Client: The target is a TY-Chap central domain-containing protein from Actinomycetes: MSEVTESLRTQCHAWMRGRFEGVYTNRHGAIIVPFEKTVVFVEVTDAFPDKGRVNVRAPVLVDLGLTPDVTRHVAVNGGNFLFGALSFFAEGEVDAATLEFDYSLFGETVNETVLDAAVRLVAGSATKIQGELRPRFGGRSIHE

The starting design is a 65-residue minibinder: SHRPRYDLEIPEDEAQEFLDKARSLLAKGIDFKVAEFLARSVRSSSKDPAQQALARKYEAEAKAQ

How does it sit?

Consultant: Every structure and binding effect described here is computed, not measured. In the binder's first helix, Tyr6 and Leu8 rest against target Phe41 and Ile142, while Asp7 engages target Asn26, Arg27 and His28. Binder Ile10, Phe18 and Phe37, from a loop and the second and third helices respectively, gather around target Tyr24.

Client: Is the Lys33 to Arg variant worse at binding the target than the start?

Consultant: No, it is predicted to be equivalent. Either long, positive side chain lies against target Glu36 from the third helix. The start remains the parent sequence, meaning the best design so far, on which each trial builds.

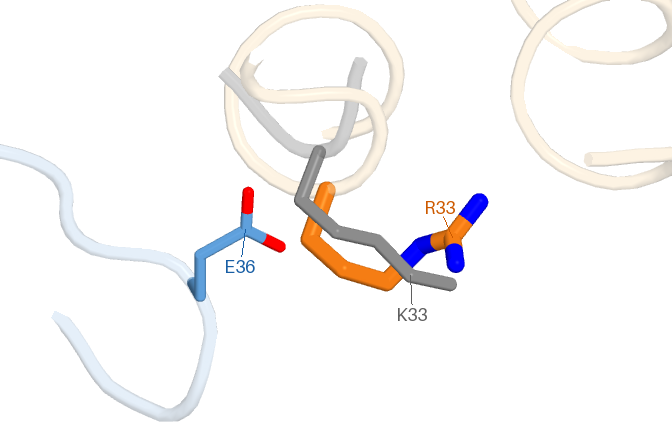
Binder Lys33 to Arg beside target Glu36, with the old side chain gray, the new one orange and target residues blue. In every panel, a dashed line is a polar contact in that particular model; the text counts only contacts that most of the models share.

Client: In what direction, if any, would Ala39 to Leu move binding?

Consultant: In neither; predicted binding stays put. This third-helix position makes no lasting target contact with either side chain.

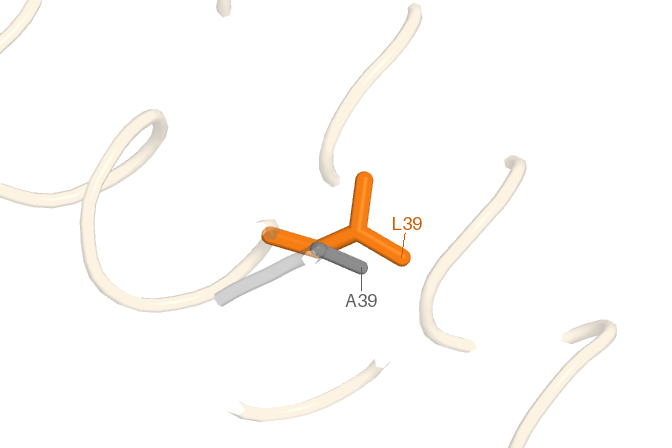
Binder Ala39 to Leu, with no target residue near enough to draw.

Client: What's the binding outcome of Arg5 to Val?

Consultant: No meaningful shift is predicted. In the first helix, arginine pairs with target Glu100 and touches Phe89, but sits near the positive Arg57, which valine only grazes. Lost attraction and relieved repulsion may cancel.

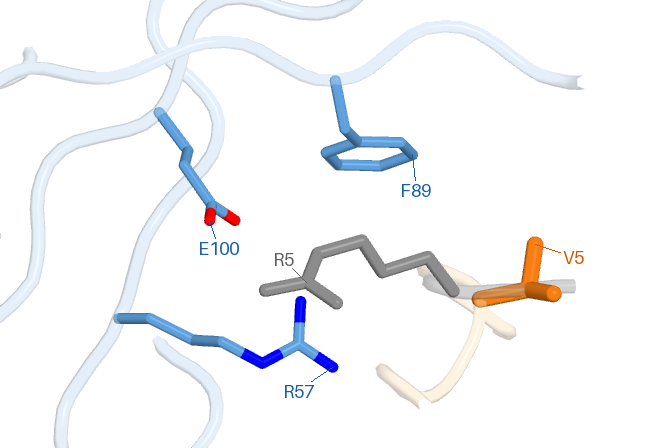
Binder Arg5 to Val, with target Arg57, Phe89 and Glu100.

Client: I'm worried His2 to Phe might wreck binding. Should I be?

Consultant: No, it seems to leave modelled binding alone. Neither ring, in the binder's opening loop, settles against the target.

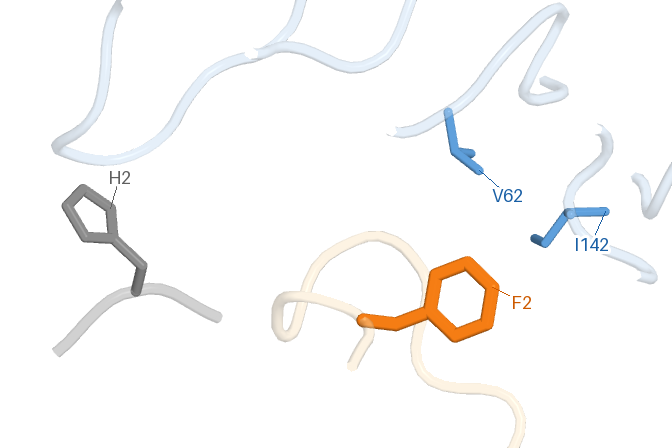
Binder His2 to Phe, with target Val62 and Ile142.

Client: Do Arg5 to Tyr and Phe18 to His together reduce affinity?

Consultant: No, computed affinity seems steady. Tyrosine gives up the salt bridge to target Glu100 and only brushes the surface. Histidine keeps a ring against target Tyr24, which may be enough here.

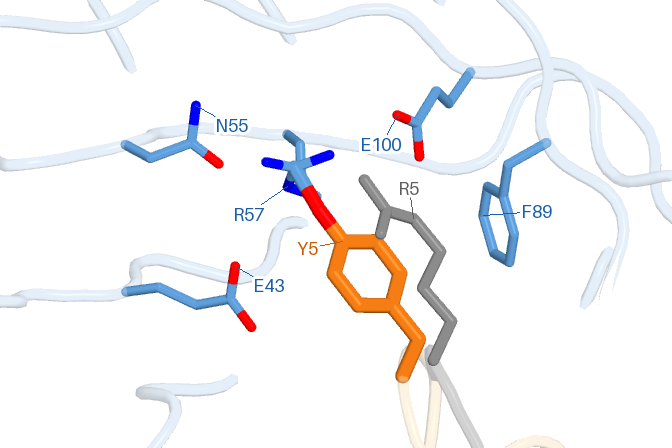
Binder Arg5 to Tyr, with target Glu43, Arg57, Phe89 and Glu100.

Client: Is the variant with Asp7 to Trp and Val34 to Trp worse at binding than the parent sequence?

Consultant: Yes, it is predicted to be worse, and its placement is uncertain. Aspartate pairs with target Arg27 and hydrogen-bonds to His28, while valine touches target Glu21. Bulky tryptophans may not fit, but neither can be blamed alone.

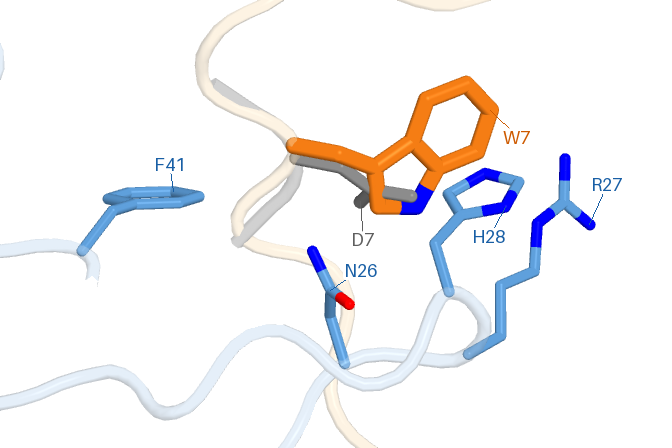
Binder Asp7 to Trp, with target Asn26, Arg27, His28 and Phe41.

Client: Does the Ser45 to Tyr variant bind the target less well than the parent sequence?

Consultant: No, it is predicted to be far better. Serine, in the third helix, has no steady partner, whereas tyrosine hydrogen-bonds to target His143, probably because its ring carries the hydroxyl much farther out. Binder Glu14 also gains contacts with target Tyr24 and Thr25. This becomes the parent sequence.

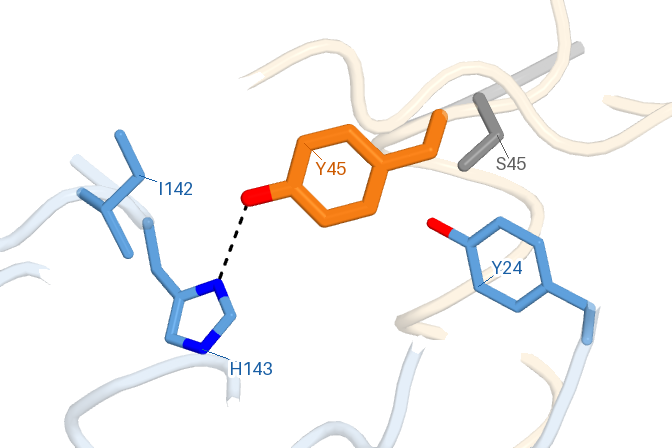
Binder Ser45 to Tyr, with target Tyr24, Ile142 and His143.

Client: Which way, if any, would Ile10 to Trp with Glu14 to Asn move binding?

Consultant: Sharply downward in the prediction, with no reliable bound arrangement. Both original residues lean on target Tyr24, and the glutamate bonds to the backbone of target Thr25. Crowding by tryptophan or asparagine's shorter reach could be responsible.

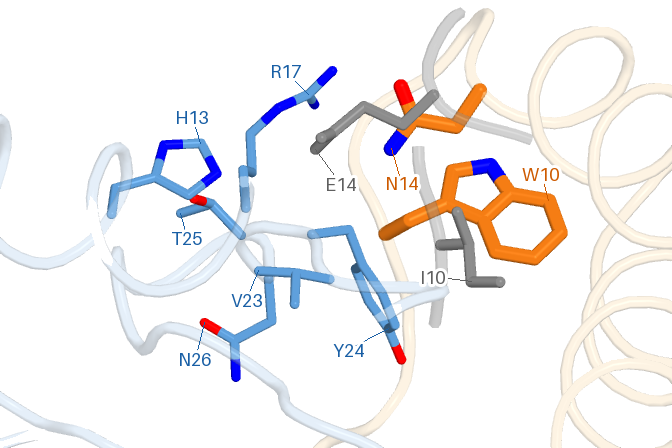
Binder Ile10 to Trp and Glu14 to Asn, with target Tyr24, Thr25 and their neighbours.

Client: What's the outcome of Ile10 to Met alone?

Consultant: A reduction in predicted binding. Methionine still touches target Tyr24, but binder Tyr45 loses its bond to target His143. The stiffer, branched isoleucine may hold the binder in better register.

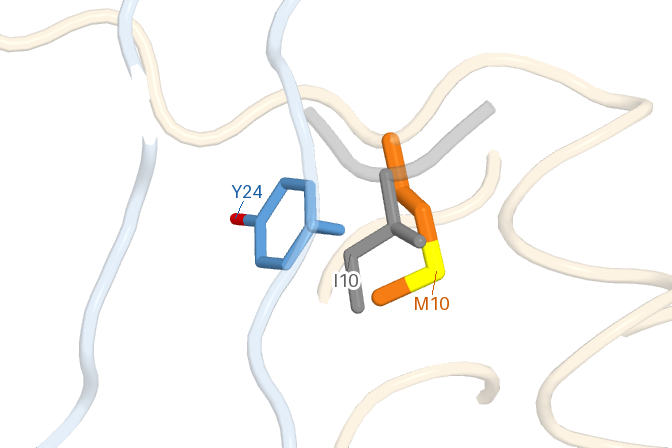
Binder Ile10 to Met, beside target Tyr24.

Client: Should I worry about Phe18 to Ile with Tyr45 to Leu?

Consultant: Yes, binding is predicted to worsen. Isoleucine keeps contact with target Gly22 but loses Tyr24. Leucine reaches that tyrosine, yet has no hydroxyl to offer target His143. Either loss could matter.

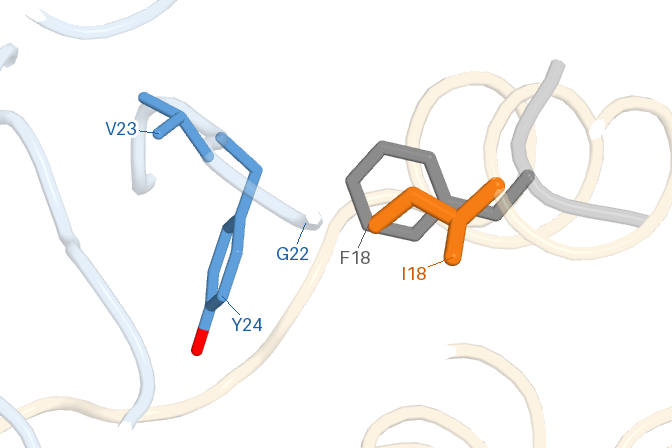
Binder Phe18 to Ile, with target Gly22, Val23 and Tyr24.

Client: Do Lys21 to Leu and Phe37 to Tyr reduce affinity?

Consultant: Yes, computed affinity falls steeply. Leucine removes the second helix's salt bridge to target Glu21. Tyrosine bonds to the backbone of target Pro34, but loses phenylalanine's packing against target Glu21 and Phe35. Both loosen the hold on that glutamate, a plausible shared cause.

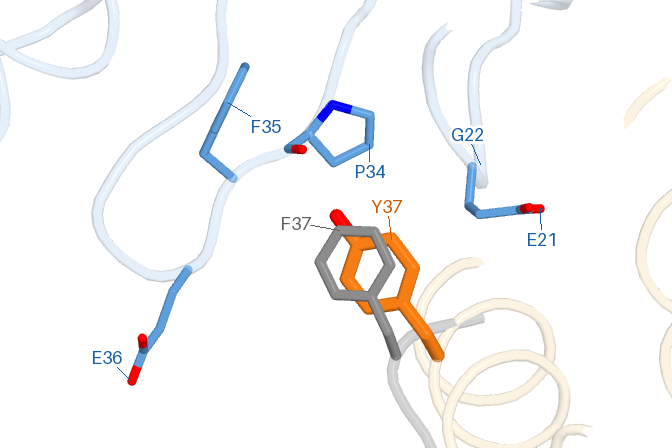
Binder Phe37 to Tyr, with target Glu21, Pro34 and Phe35.

Client: Is the variant with Glu14 to Asp and Tyr45 to Leu worse at binding?

Consultant: Yes, worse, as modelled. The shorter aspartate still touches target Tyr24 but misses the Thr25 backbone, and leucine again forfeits the bond to target His143. Both trials with this leucine decline, which casts suspicion on it without isolating it.

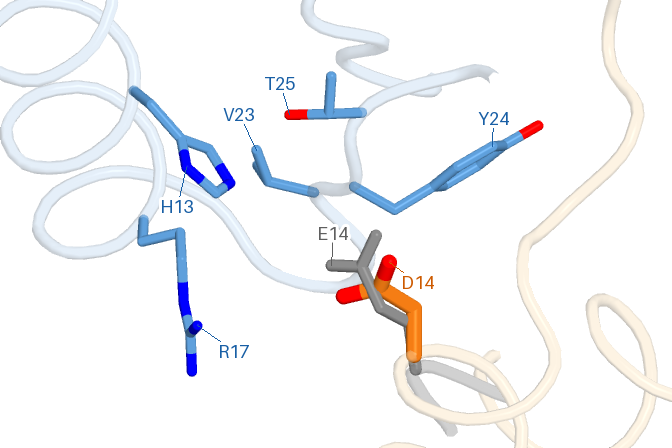
Binder Glu14 to Asp, with target Tyr24, Thr25 and their neighbours.

Client: Is the variant with Arg3 to Ser and Tyr6 to Ser a poorer binder than the parent sequence?

Consultant: No, it is predicted to be better, and both replacements carry forward. Position 3, in the opening loop, loses only a glancing touch on target Glu91. Position 6 trades packing against target Phe41, Pro59 and Thr98, and a bond to Glu100, for a backbone hydrogen bond to target Arg27. Binder Arg5 leaves target Arg57 for the backbone of Ile142 and His143, while binder Asp7 meets target Phe41. Removing the ring may let the first helix settle differently, though the two replacements aren't separated.

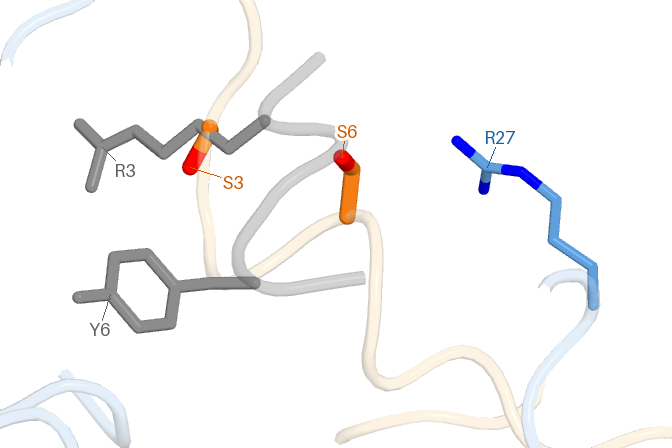
Binder Arg3 to Ser and Tyr6 to Ser, with target Arg27.

Client: In what direction, if any, would Glu17 to Arg with Ser41 to Leu move binding?

Consultant: Upward, by prediction, so both join the parent sequence. Binder position 17, in the second helix, loses its salt bridge to the target's own Arg17 and now faces a like charge, but gains a hydrogen bond to the backbone of target Val23. In the third helix, leucine rests against target Pro34, which serine scarcely reaches. The new bond, the nonpolar packing or both may outweigh the repulsion.

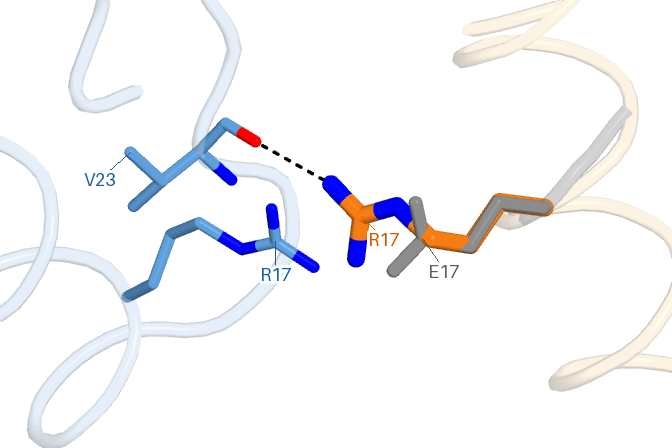
Binder Glu17 to Arg, with target Arg17 and Val23.

Client: What's the binding outcome of Asp7 to Gly with Arg17 to Ile?

Consultant: A predicted reduction. Glycine keeps the backbone bond to target Asn26 but has no side chain for Arg27, His28 or Phe41. Isoleucine loses the bond to target Val23, so either replacement may contribute.

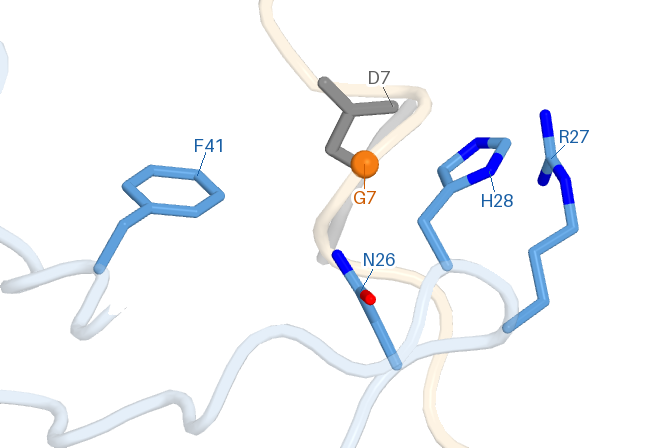
Binder Asp7 to Gly, with target Asn26, Arg27, His28 and Phe41.

Client: I'm worried Arg5 to Glu with Ser6 to Asp might wreck binding. Should I be?

Consultant: No, they are expected to leave binding alone. Glutamate exchanges arginine's bonds to the target backbone for a salt bridge with target Arg140, while aspartate finds no steady partner. Binder Asp7 loses its links to target Arg27 and His28, and perhaps the new bridge compensates.

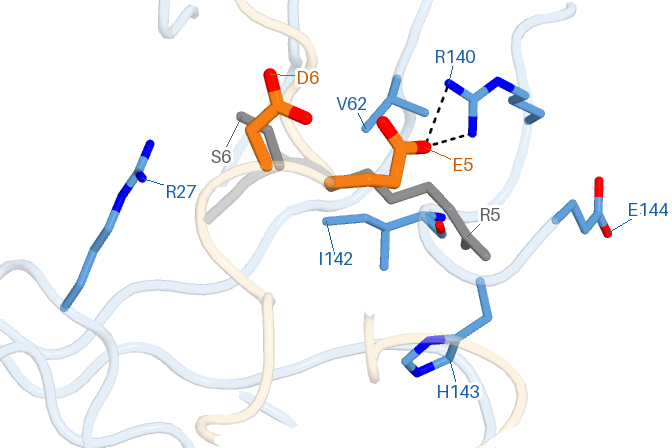
Binder Arg5 to Glu and Ser6 to Asp, with target Arg27, Arg140, Ile142 and His143.

Client: Do Ser6 to Tyr and Phe37 to Trp reduce affinity?

Consultant: No, predicted affinity holds steady, and the parent sequence stays. Tyrosine regains its packing around target Phe41, and binder Arg5 returns beside target Arg57. Tryptophan keeps phenylalanine's contacts, reaches target Glu36 and bonds to the backbone of target Glu21. One replacement could be offsetting the other.

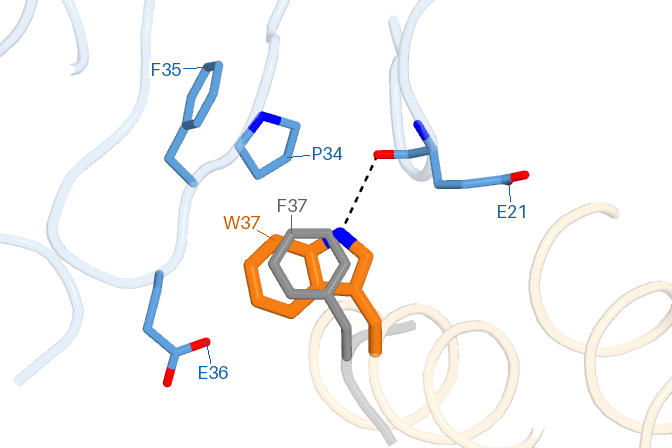
Binder Phe37 to Trp, with target Glu21, Pro34, Phe35 and Glu36.

Client: Is the Pro11 to Trp variant worse at binding than the parent sequence?

Consultant: Yes, far worse in the prediction. Proline lies against target Tyr24, whereas tryptophan merely skims target Arg120. The binder shifts, and its Ser6 and Asp7 lose their bonds to target Arg27 and His28. The compact, rigid proline probably shapes the loop that positions the first helix.

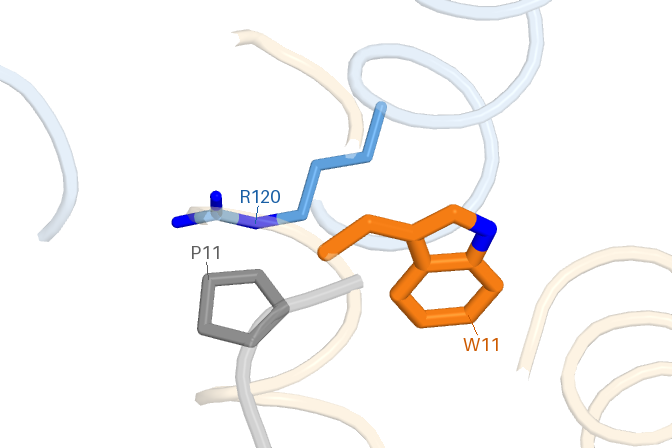
Binder Pro11 to Trp, with target Arg120.

Client: Is the Asp7 to Thr variant worse at binding the target?

Consultant: Yes, it is predicted to be worse. Like glycine, threonine retains only the backbone bond to target Asn26. This single replacement suggests that aspartate's charge and shape suit the patch formed by target Arg27, His28 and Phe41.

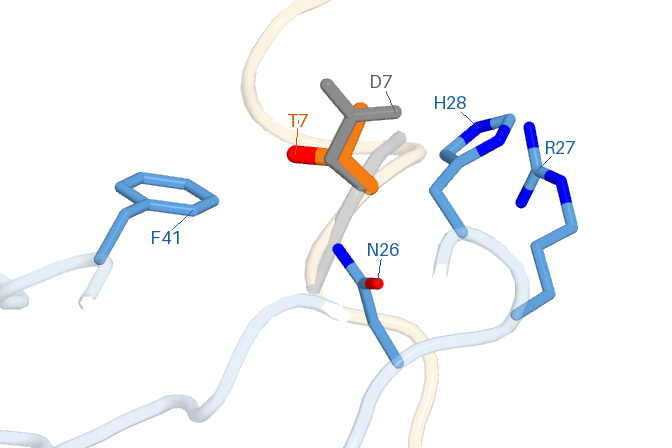
Binder Asp7 to Thr, with target Asn26, Arg27, His28 and Phe41.

Client: Which design ranks best overall?

Consultant: The one carrying Arg3 to Ser, Tyr6 to Ser, Glu17 to Arg, Ser41 to Leu and Ser45 to Tyr. It is predicted to bind far better than the start, with a confidently modelled interface: SHSPRSDLEIPEDEAQRFLDKARSLLAKGIDFKVAEFLARLVRSYSKDPAQQALARKYEAEAKAQ

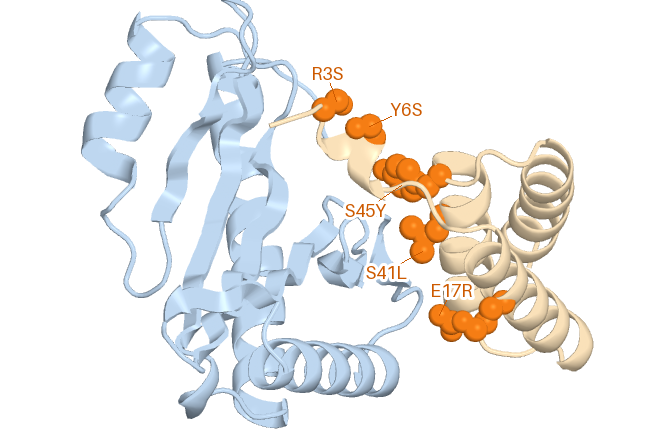
The final complex, with the target pale blue, the binder pale orange and side chains that differ from the start as orange spheres.

Client: So what does this target want from a binder?

Consultant: Most clearly, the predictions favor tyrosine at binder position 45, long enough to hydrogen-bond to target His143. They favor aspartate at 7, facing target Arg27 and His28, next to binder Leu8, whose nonpolar contacts these trials leave untested. Around target Tyr24 they favor the binder's branched Ile10 and rigid Pro11, and less certainly a ring at 18 and glutamate at 14.

Near target Glu21 and Pro34, paired replacements point to a positive side chain at binder position 21, phenylalanine or perhaps tryptophan at 37, and leucine at 41 together with arginine at 17. Small serines at 3 and 6 are likewise favored as a pair. Binder positions 2, 5, 33 and 39 tolerate what is tried.

The predictions argue against tryptophan in the binder loop at 10 and 11, against replacing its Asp7, and against giving up its Lys21 salt bridge and Phe37 packing together.